# Exploring a minibinder for a bacterial DUF4286 protein

The target is a bacterial protein of the DUF4286 family, possibly a single domain of it, and the starting design is a helical minibinder of 84 residues.

Target sequence: MKYAIVITYSFHPAWLQKTWQEREDYTRIHVEPIFASYAGKVSVRLFDAEAFSTRYSDFMLLETEDLKDYYYMIETLRESQLFKDNLVEFKEVILGIEDGFRNYERDVLNHPNP

Starting design: GLVKAGKKVLKMLKEAGEIDEEILEELVEIFKEFYPYYLKSGDKDDAEIVAALARIVLAANRGDEEKAQELIEEFEEVVEEAAQ

The two are predicted to dock like this:
């Protein structure tokens, strides 16, 4: 069973005031190691969305087979310097199961899937 | 310091040639064991080693083997500079 999670978020003014180099140095030290520690368990893709939404500037797409891995990664992020410095705000969390209803039809209703 | 550990990781990566799922799992286990302690140390060389290793892991996790090989070269430079 494969889960997908979309988290939309925005940066607070303190982050936006940083230079490009300061932002790169910050993410390299305080953010990327957290994602790396969950490699193989939680896939992470980050997307710029500022031109496509007025409600958030970015979103991340996460995929995992075990929601515990997702949950622990998120708690690690919330304990990190990124959140302690109040640099980001999560807006919306969207969770889904890949092929969830199709698998229900196959496994519970005994309908063959094509 | 992380120089000795970094050299061991570098040797493993060079001997493997490519980062398959087994190598990735091993990297993550090594990374999780020392990254929290050494990231907090305030040692700039250790922080650079951790950051360089994290980028290899992230590229490998995306399946971007070409980028991962570039980052291994950068990791080697970081480890060698820290060893001086």
């Amino acid at each position: 069973m494969k889960y997908a999670i979309v988290i939309t978020y925005s940066f607070h003014p303190a982050w936006l005031q940083k230079t490009w180099q300061e932002r790169e140095d910050y993410t390299r030290i305080h953010v990327e190691p957290i994602f790396a520690s969950y490699a193989g368990k939680v896939s992470v893709r980050l997307f710029d969305a500022e031109a496509f939404s007025t409600r958030y500037s970015d979103f991340m797409l996460l995929e995992t087979e075990d929601l515990k891995d997702y949950y622990y990664m998120i708690e690690t992020l919330r304990e990190s310097q990124l959140f302690k410095d109040n640099l980001v705000e999560f807006k919306e969390v969207i969770l889904g199961i890949e092929d969830g209803f199709r698998n229900y039809e196959r496994d519970v209703l005994n309908h063959p899937n094509p | 310091g992380l120089v000795k550990a970094g050299k061991k990781v570098l040797k493993m990566l060079k001997e493997a040639g490519e980062i398959d799922e087994e190598i990735l799992e091993e990297l993550v286990e090594i990374f999780k064991e020392f990254y929290p302690y050494y990231l907090k140390s305030g040692d700039k060389d250790d922080a650079e080693i951790v950051a360089a290793l994290a980028r290899i892991v992230l590229a490998a996790n995306r399946g971007d083997e070409e980028k991962a090989q570039e980052l291994i070269e950068e990791f080697e430079e970081v480890v060698e500079e820290a060893a001086q």

At the outset the binder rests lightly on a target helix, with Phe31 in its second helix and Ala54 in its third both lying against target Pro33 and Ala36. Every structure here, and every verdict on binding, comes from computation rather than measurement. Each round modifies the current lead, and its substitutions carry forward only if the variant takes over that role.

## Round 1: p.Leu24His and p.Leu58Lys

Binder Leu24 (helix 2) and Leu58 (helix 3) have no lasting contact with the target. With histidine and lysine in their places, the design is predicted to bind more weakly. No reliable pose emerges, so contacts cannot explain the loss.

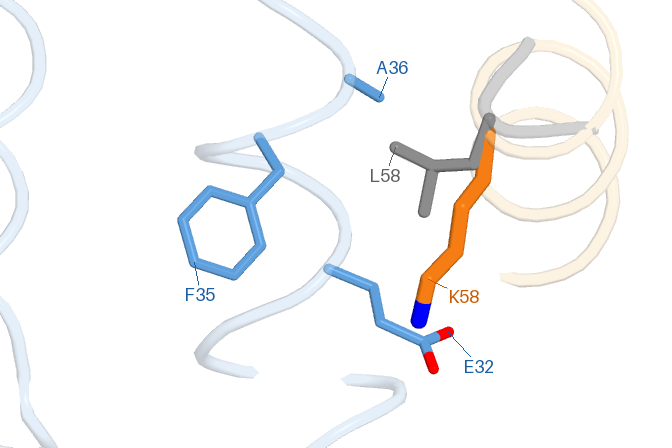
The p.Leu58Lys variant overlaid on the earlier pose near target Glu32, Phe35 and Ala36, with the old side chain gray, the new one orange and target residues blue. Throughout, dashed lines are the polar contacts of just the one model drawn; the text follows the consensus of the predictions, so the two can differ.

## Round 2: p.Glu48Asp and p.Asn61Leu

These substitutions shorten an acid and remove an amide in binder helix 3, where neither original residue steadily touches the target. The modelled interaction gets weaker. The variant cannot be placed with confidence, leaving the cause open.

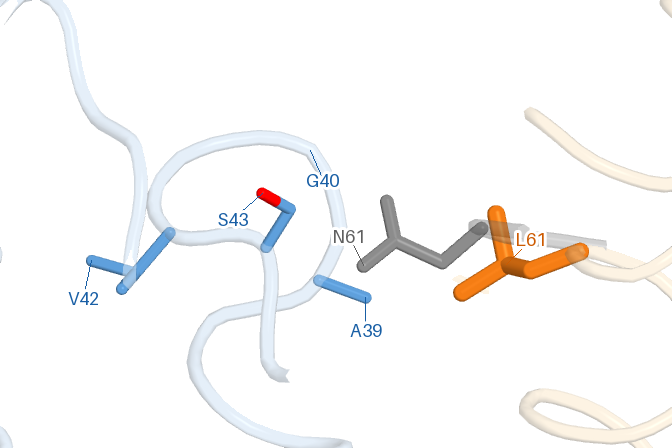
Binder p.Asn61Leu beside target Ala39, Gly40, Val42 and Ser43.

## Round 3: p.Lys32Gln and p.Ala54Leu

Binder Lys32, in helix 2, has no regular partner, while Ala54 meets target Pro33 and Ala36. The pair is predicted to impair binding, and the pose becomes uncertain. Leucine may be too bulky for the alanine's space, though it is not tested alone.

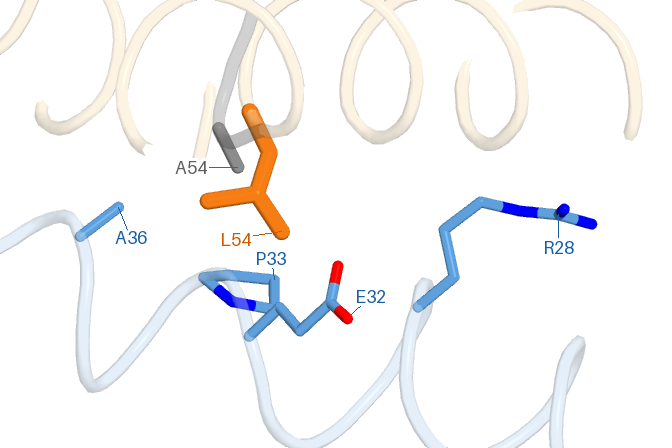
Binder p.Ala54Leu with target Arg28, Glu32, Pro33 and Ala36.

## Round 4: p.Val28Ile and p.Ala51Ser

Neither binder Val28 (helix 2) nor Ala51 (helix 3) consistently reaches the target. Predicted binding stays about level, and the starting design remains the current lead. Ile28 touches target Ile29, Ser51 hydrogen-bonds to the backbone of target Ser37, and binder Tyr35 meets target Glu32, all without a clear payoff.

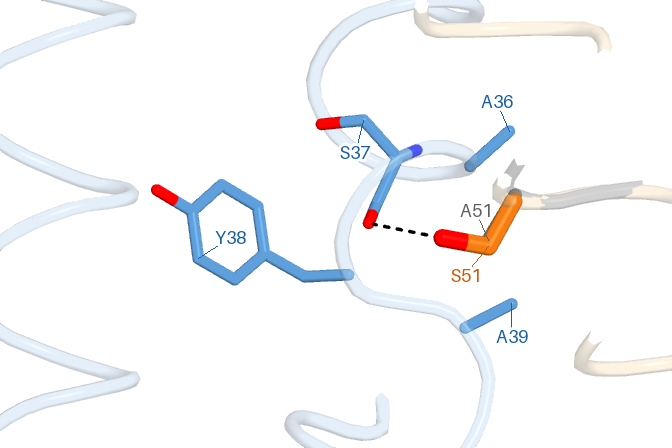
Binder p.Ala51Ser near target Ala36, Ser37, Tyr38 and Ala39, with the old binder overlaid on the new pose.

## Round 5: p.Tyr35Glu and p.Ala54Leu

Binder Tyr35, in helix 2, lacks a steady contact, and Ala54 lies on target Pro33 and Ala36. Together the substitutions are predicted to destabilize the complex, and no dependable pose is found. Both variants carrying Leu54 have lost ground, which suggests crowding without proving it.

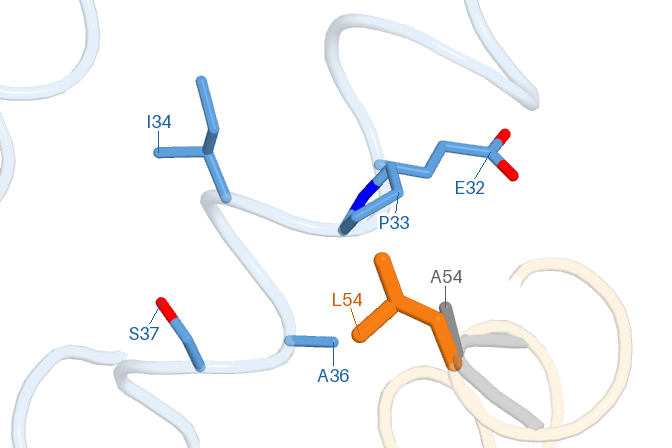
The p.Ala54Leu variant overlaid on the earlier pose, near target Glu32, Pro33, Ile34, Ala36 and Ser37.

## Round 6: p.Gly1Ser and p.Glu15Asn

Binder Gly1, at the chain's tip, and Glu15, in helix 1, hold no contact with the target. The modelled interaction is essentially unchanged. The new residues also stay clear of the interface, which probably explains the indifference.

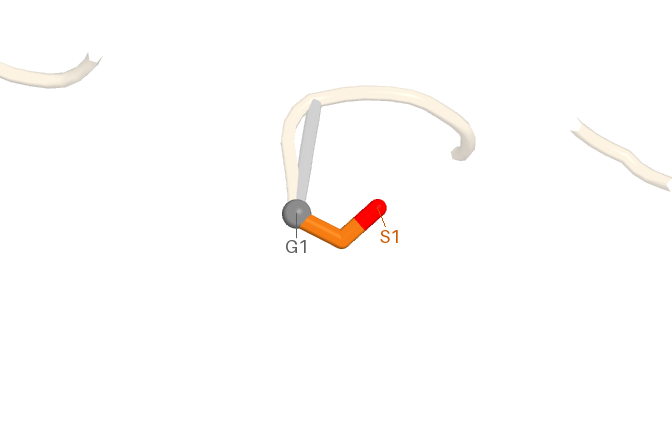
Binder p.Gly1Ser, with the old binder overlaid on the new pose and no target residue close enough to draw.

## Round 7: p.Lys32Gln and p.Glu77Lys

Binder Lys32 and Glu77, the latter in helix 4, both lack stable target partners. This variant is predicted to bind far more tightly and becomes the current lead.

The pose shifts: Gln32 hydrogen-bonds to the backbone of target Ser37, and binder Val50 settles against target Pro33. A neutral amide suits an exposed backbone group, so Gln32 may help anchor the arrangement. Lys77 makes no steady contact, but an indirect effect is possible, and neither substitution can take sole credit.

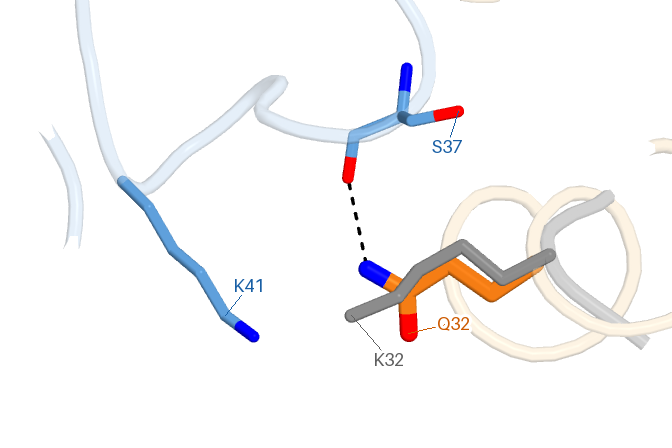
Binder p.Lys32Gln with target Ser37 and Lys41.

## Round 8: p.Tyr35Arg and p.Leu58Phe

In the shifted pose, binder Tyr35 covers target Pro33 and Ile34, while Leu58 nestles against target Glu32, Phe35 and Ala36. The modelled interaction gets much weaker with this pair.

Arg35 finds no lasting partner, and Phe58 retains only target Phe35. Binder Tyr38 picks up target Pro33, while binder Arg55 approaches the similarly charged target Arg28. Lost packing on a largely nonpolar surface is the likely cost.

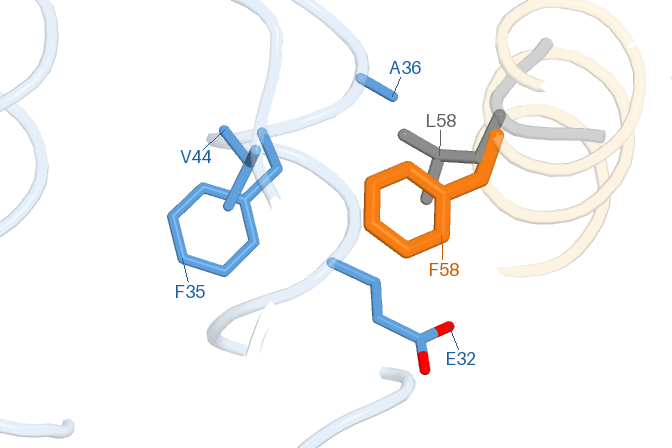
Binder p.Leu58Phe among target Glu32, Phe35, Ala36 and Val44.

## Round 9: p.Ala54Ser and p.Asn61Ala

Binder Ala54 now touches target Pro33, and Asn61 lies against target Ala39 while hydrogen-bonding to the backbone of Gly40. The substitutions leave predicted binding much as it was, so they are not kept.

Ser54 preserves the proline contact, Ala61 only grazes target Ala39, and binder Tyr35 trades target Pro33 for Thr76. Serine seems small enough to fit, and the Gly40 bond appears dispensable in this combination.

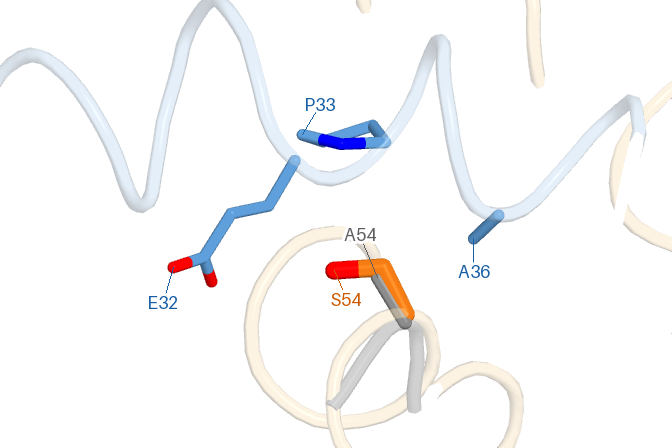
Binder p.Ala54Ser beside target Glu32, Pro33 and Ala36.

## Round 10: p.Phe31Val

Binder Phe31 spreads its ring across target Pro33, Ala36 and Ser37. Valine is predicted to stabilize the complex, and this variant takes over as the current lead.

Val31 keeps target Pro33 and Ala36, while binder Val28 gains target Ser37 and binder Ala47 gains target Ile29. The smaller hydrophobic side chain plausibly lets the helices seat more closely, even though binder Arg55 ends up near the positive charge of target Arg28.

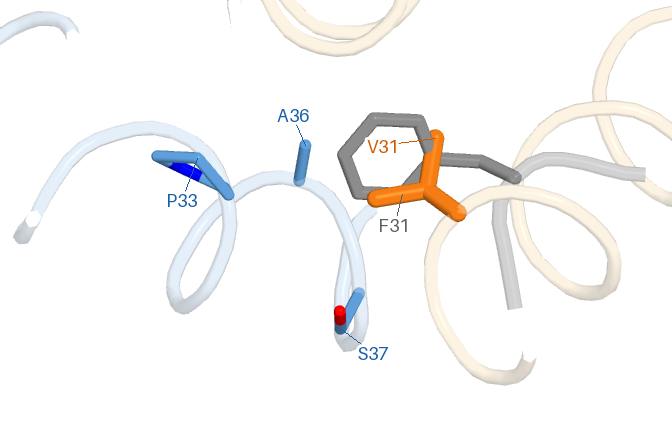
Binder p.Phe31Val against target Pro33, Ala36 and Ser37.

## Round 11: p.Ala51Ser

Binder Ala51 now sits against target Arg28 and Ile29. Adding a hydroxyl is predicted to impair binding. Ser51 keeps both contacts and even hydrogen-bonds to the arginine, but that may not repay the cost of partly burying a polar group. Its tolerance in round 4 came with a second substitution, before this position was packed here.

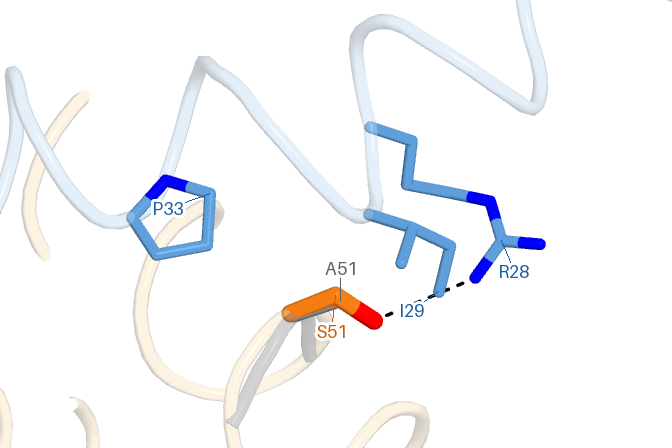
Binder p.Ala51Ser with target Arg28, Ile29 and Pro33.

## Round 12: p.Ala51Glu

The same binder alanine, next to target Arg28 and Ile29, becomes glutamate. The design is predicted to bind far more weakly and has no trustworthy pose. An acid could in principle pair with the arginine, but this spot is probably too tight and too nonpolar for it.

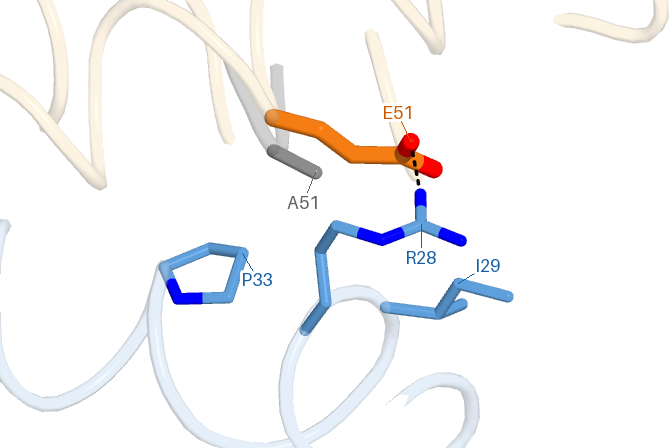
Binder p.Ala51Glu near target Arg28, Ile29 and Pro33.

## Round 13: p.Val28Ala and p.Gln32Lys

Binder Val28 contacts target Ser37 and Ala39, and Gln32 bonds to the Ser37 backbone. Predicted binding holds roughly steady, and the current lead stays.

The binder sits differently, however: both new residues touch target Arg28, and Lys32 forms a salt bridge with target Glu24. These contacts may make up for the lost ones, so the result says little about what the original pose tolerates.

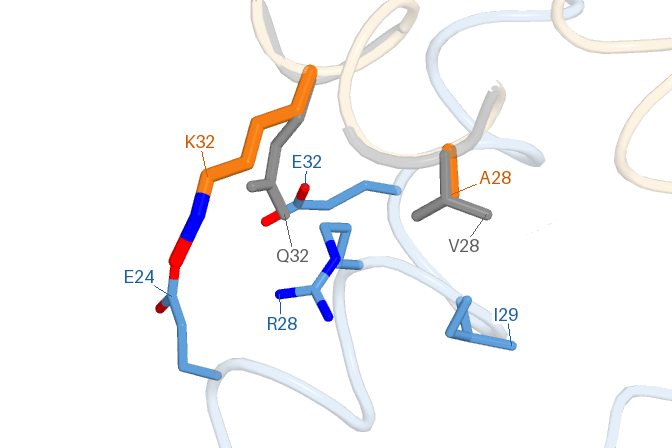
Binder p.Gln32Lys and p.Val28Ala near target Glu24, Arg28, Ile29 and Glu32, with the old binder overlaid on the new pose.

## Round 14: p.Val57Ile

Binder Val57, in helix 3, leans on target Ala36. Lengthening it makes little difference to the modelled interaction, and valine is retained. Ile57 keeps that contact while binder Val31 loses target Pro33, so the extra carbon seems to be accommodated without benefit.

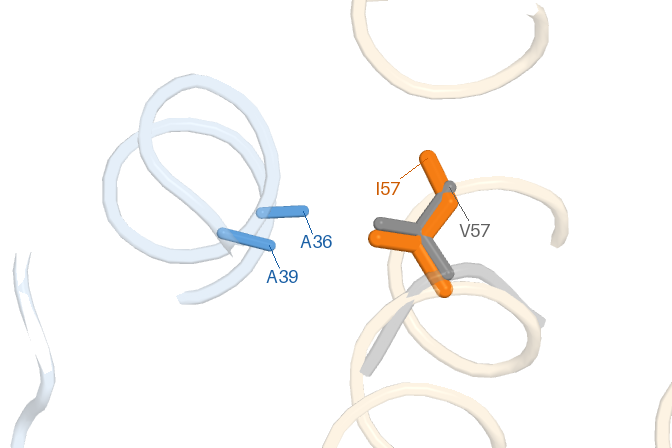
Binder p.Val57Ile beside target Ala36 and Ala39.

## Round 15: p.Val28Ala and p.Ala51Ser

Binder Val28 rests on target Ser37 and Ala39, and Ala51 on target Arg28 and Ile29. The combination is predicted to destabilize the complex.

Ala28 keeps its partners and binder Leu24 reaches target Ala39, but Ser51 and binder Ala47 both lose target Ile29, and the Gln32 hydrogen bond disappears. Given round 11, serine alone could account for the decline.

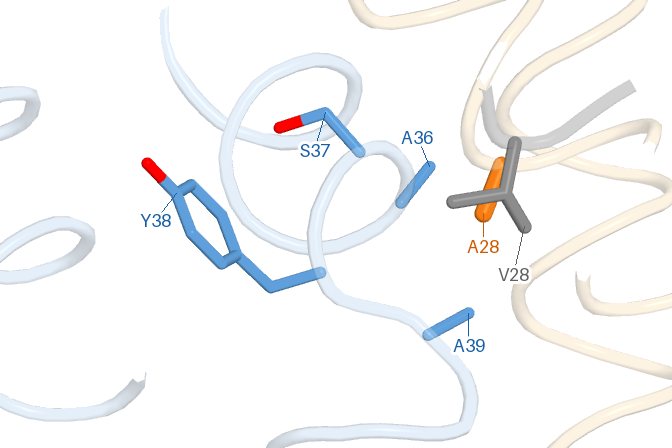
Binder p.Val28Ala with target Ala36, Ser37, Tyr38 and Ala39.

## Round 16: p.Glu48Gln and p.Leu58Gln

Binder Glu48 forms a salt bridge with target Arg28, and Leu58 fits against target Glu32, Phe35 and Ala36. With glutamine at both positions, the modelled interaction gets far weaker and the pose is unresolved. Removing the charge, making the hydrophobic contact polar, or both could be responsible.

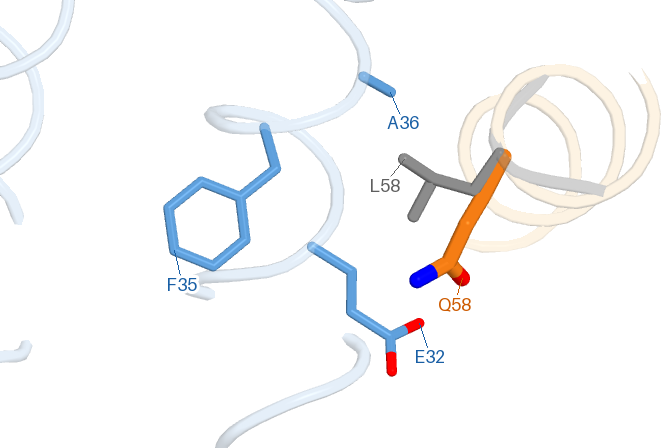
The p.Leu58Gln variant overlaid on the earlier pose near target Glu32, Phe35 and Ala36.

## Round 17: p.Tyr35His and p.Val57Ile

Binder Tyr35 lies over target Pro33 and Ile34, and Val57 meets target Ala36. The variant is predicted to bind about as well as the current lead and does not replace it. In a different pose, His35 contacts target Phe35 and Ala36 while Ile57 moves to target Pro33, apparently exchanging one packing arrangement for a comparable one.

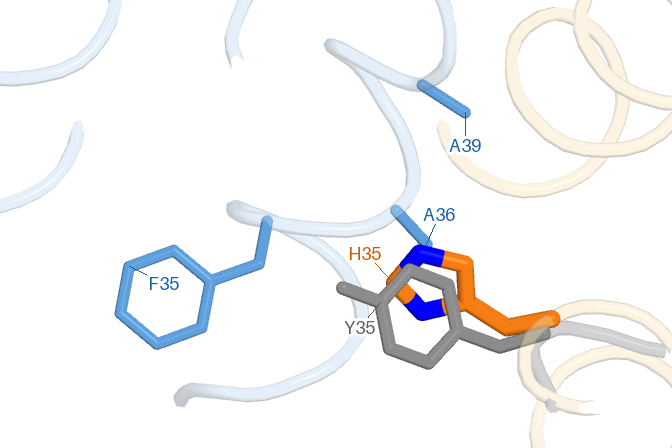
Binder p.Tyr35His near target Phe35, Ala36 and Ala39, with the old binder overlaid on the new pose.

## The resulting design

The best design is the one from round 10, carrying p.Phe31Val, p.Lys32Gln and p.Glu77Lys. It is predicted to bind far more tightly than the start, through a confidently modelled interface on binder helices 2 and 3.

Final sequence: GLVKAGKKVLKMLKEAGEIDEEILEELVEIVQEFYPYYLKSGDKDDAEIVAALARIVLAANRGDEEKAQELIEEFEKVVEEAAQ

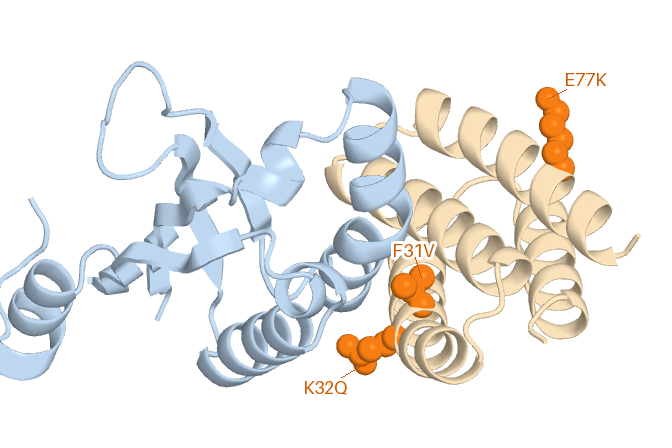
The whole final complex, with the target pale blue, the binder pale orange and side chains that differ from the start as orange spheres.

## What this target wants

The predictions favor close, mostly nonpolar packing around target Ile29, Pro33 and Ala36. The clearest preferences are valine over phenylalanine at binder position 31 and alanine over serine or glutamate at 51. Evidence from paired substitutions also points to a small residue at 54, leucine at 58 and a ring at 35, while valine and isoleucine both serve at 57. Binder Val28, Ala47 and Val50 complete the packing.

Polar contacts surround this patch. Binder Gln32, Tyr38 and Asn61 bond to the target backbone at Ser37, Ile29 and Gly40 respectively, though the last appears expendable. Binder Glu48 pairs with target Arg28, and binder Arg55 with target Glu24 and Glu32. None of these residues is tested alone, and Gln32 is favored in combination with Lys77.

The predictions argue most directly against polarity or charge at binder position 51, even where a new hydrogen bond is on offer. More tentatively, they discourage bulk at 54, charge at 35, and polar or aromatic replacements for Leu58.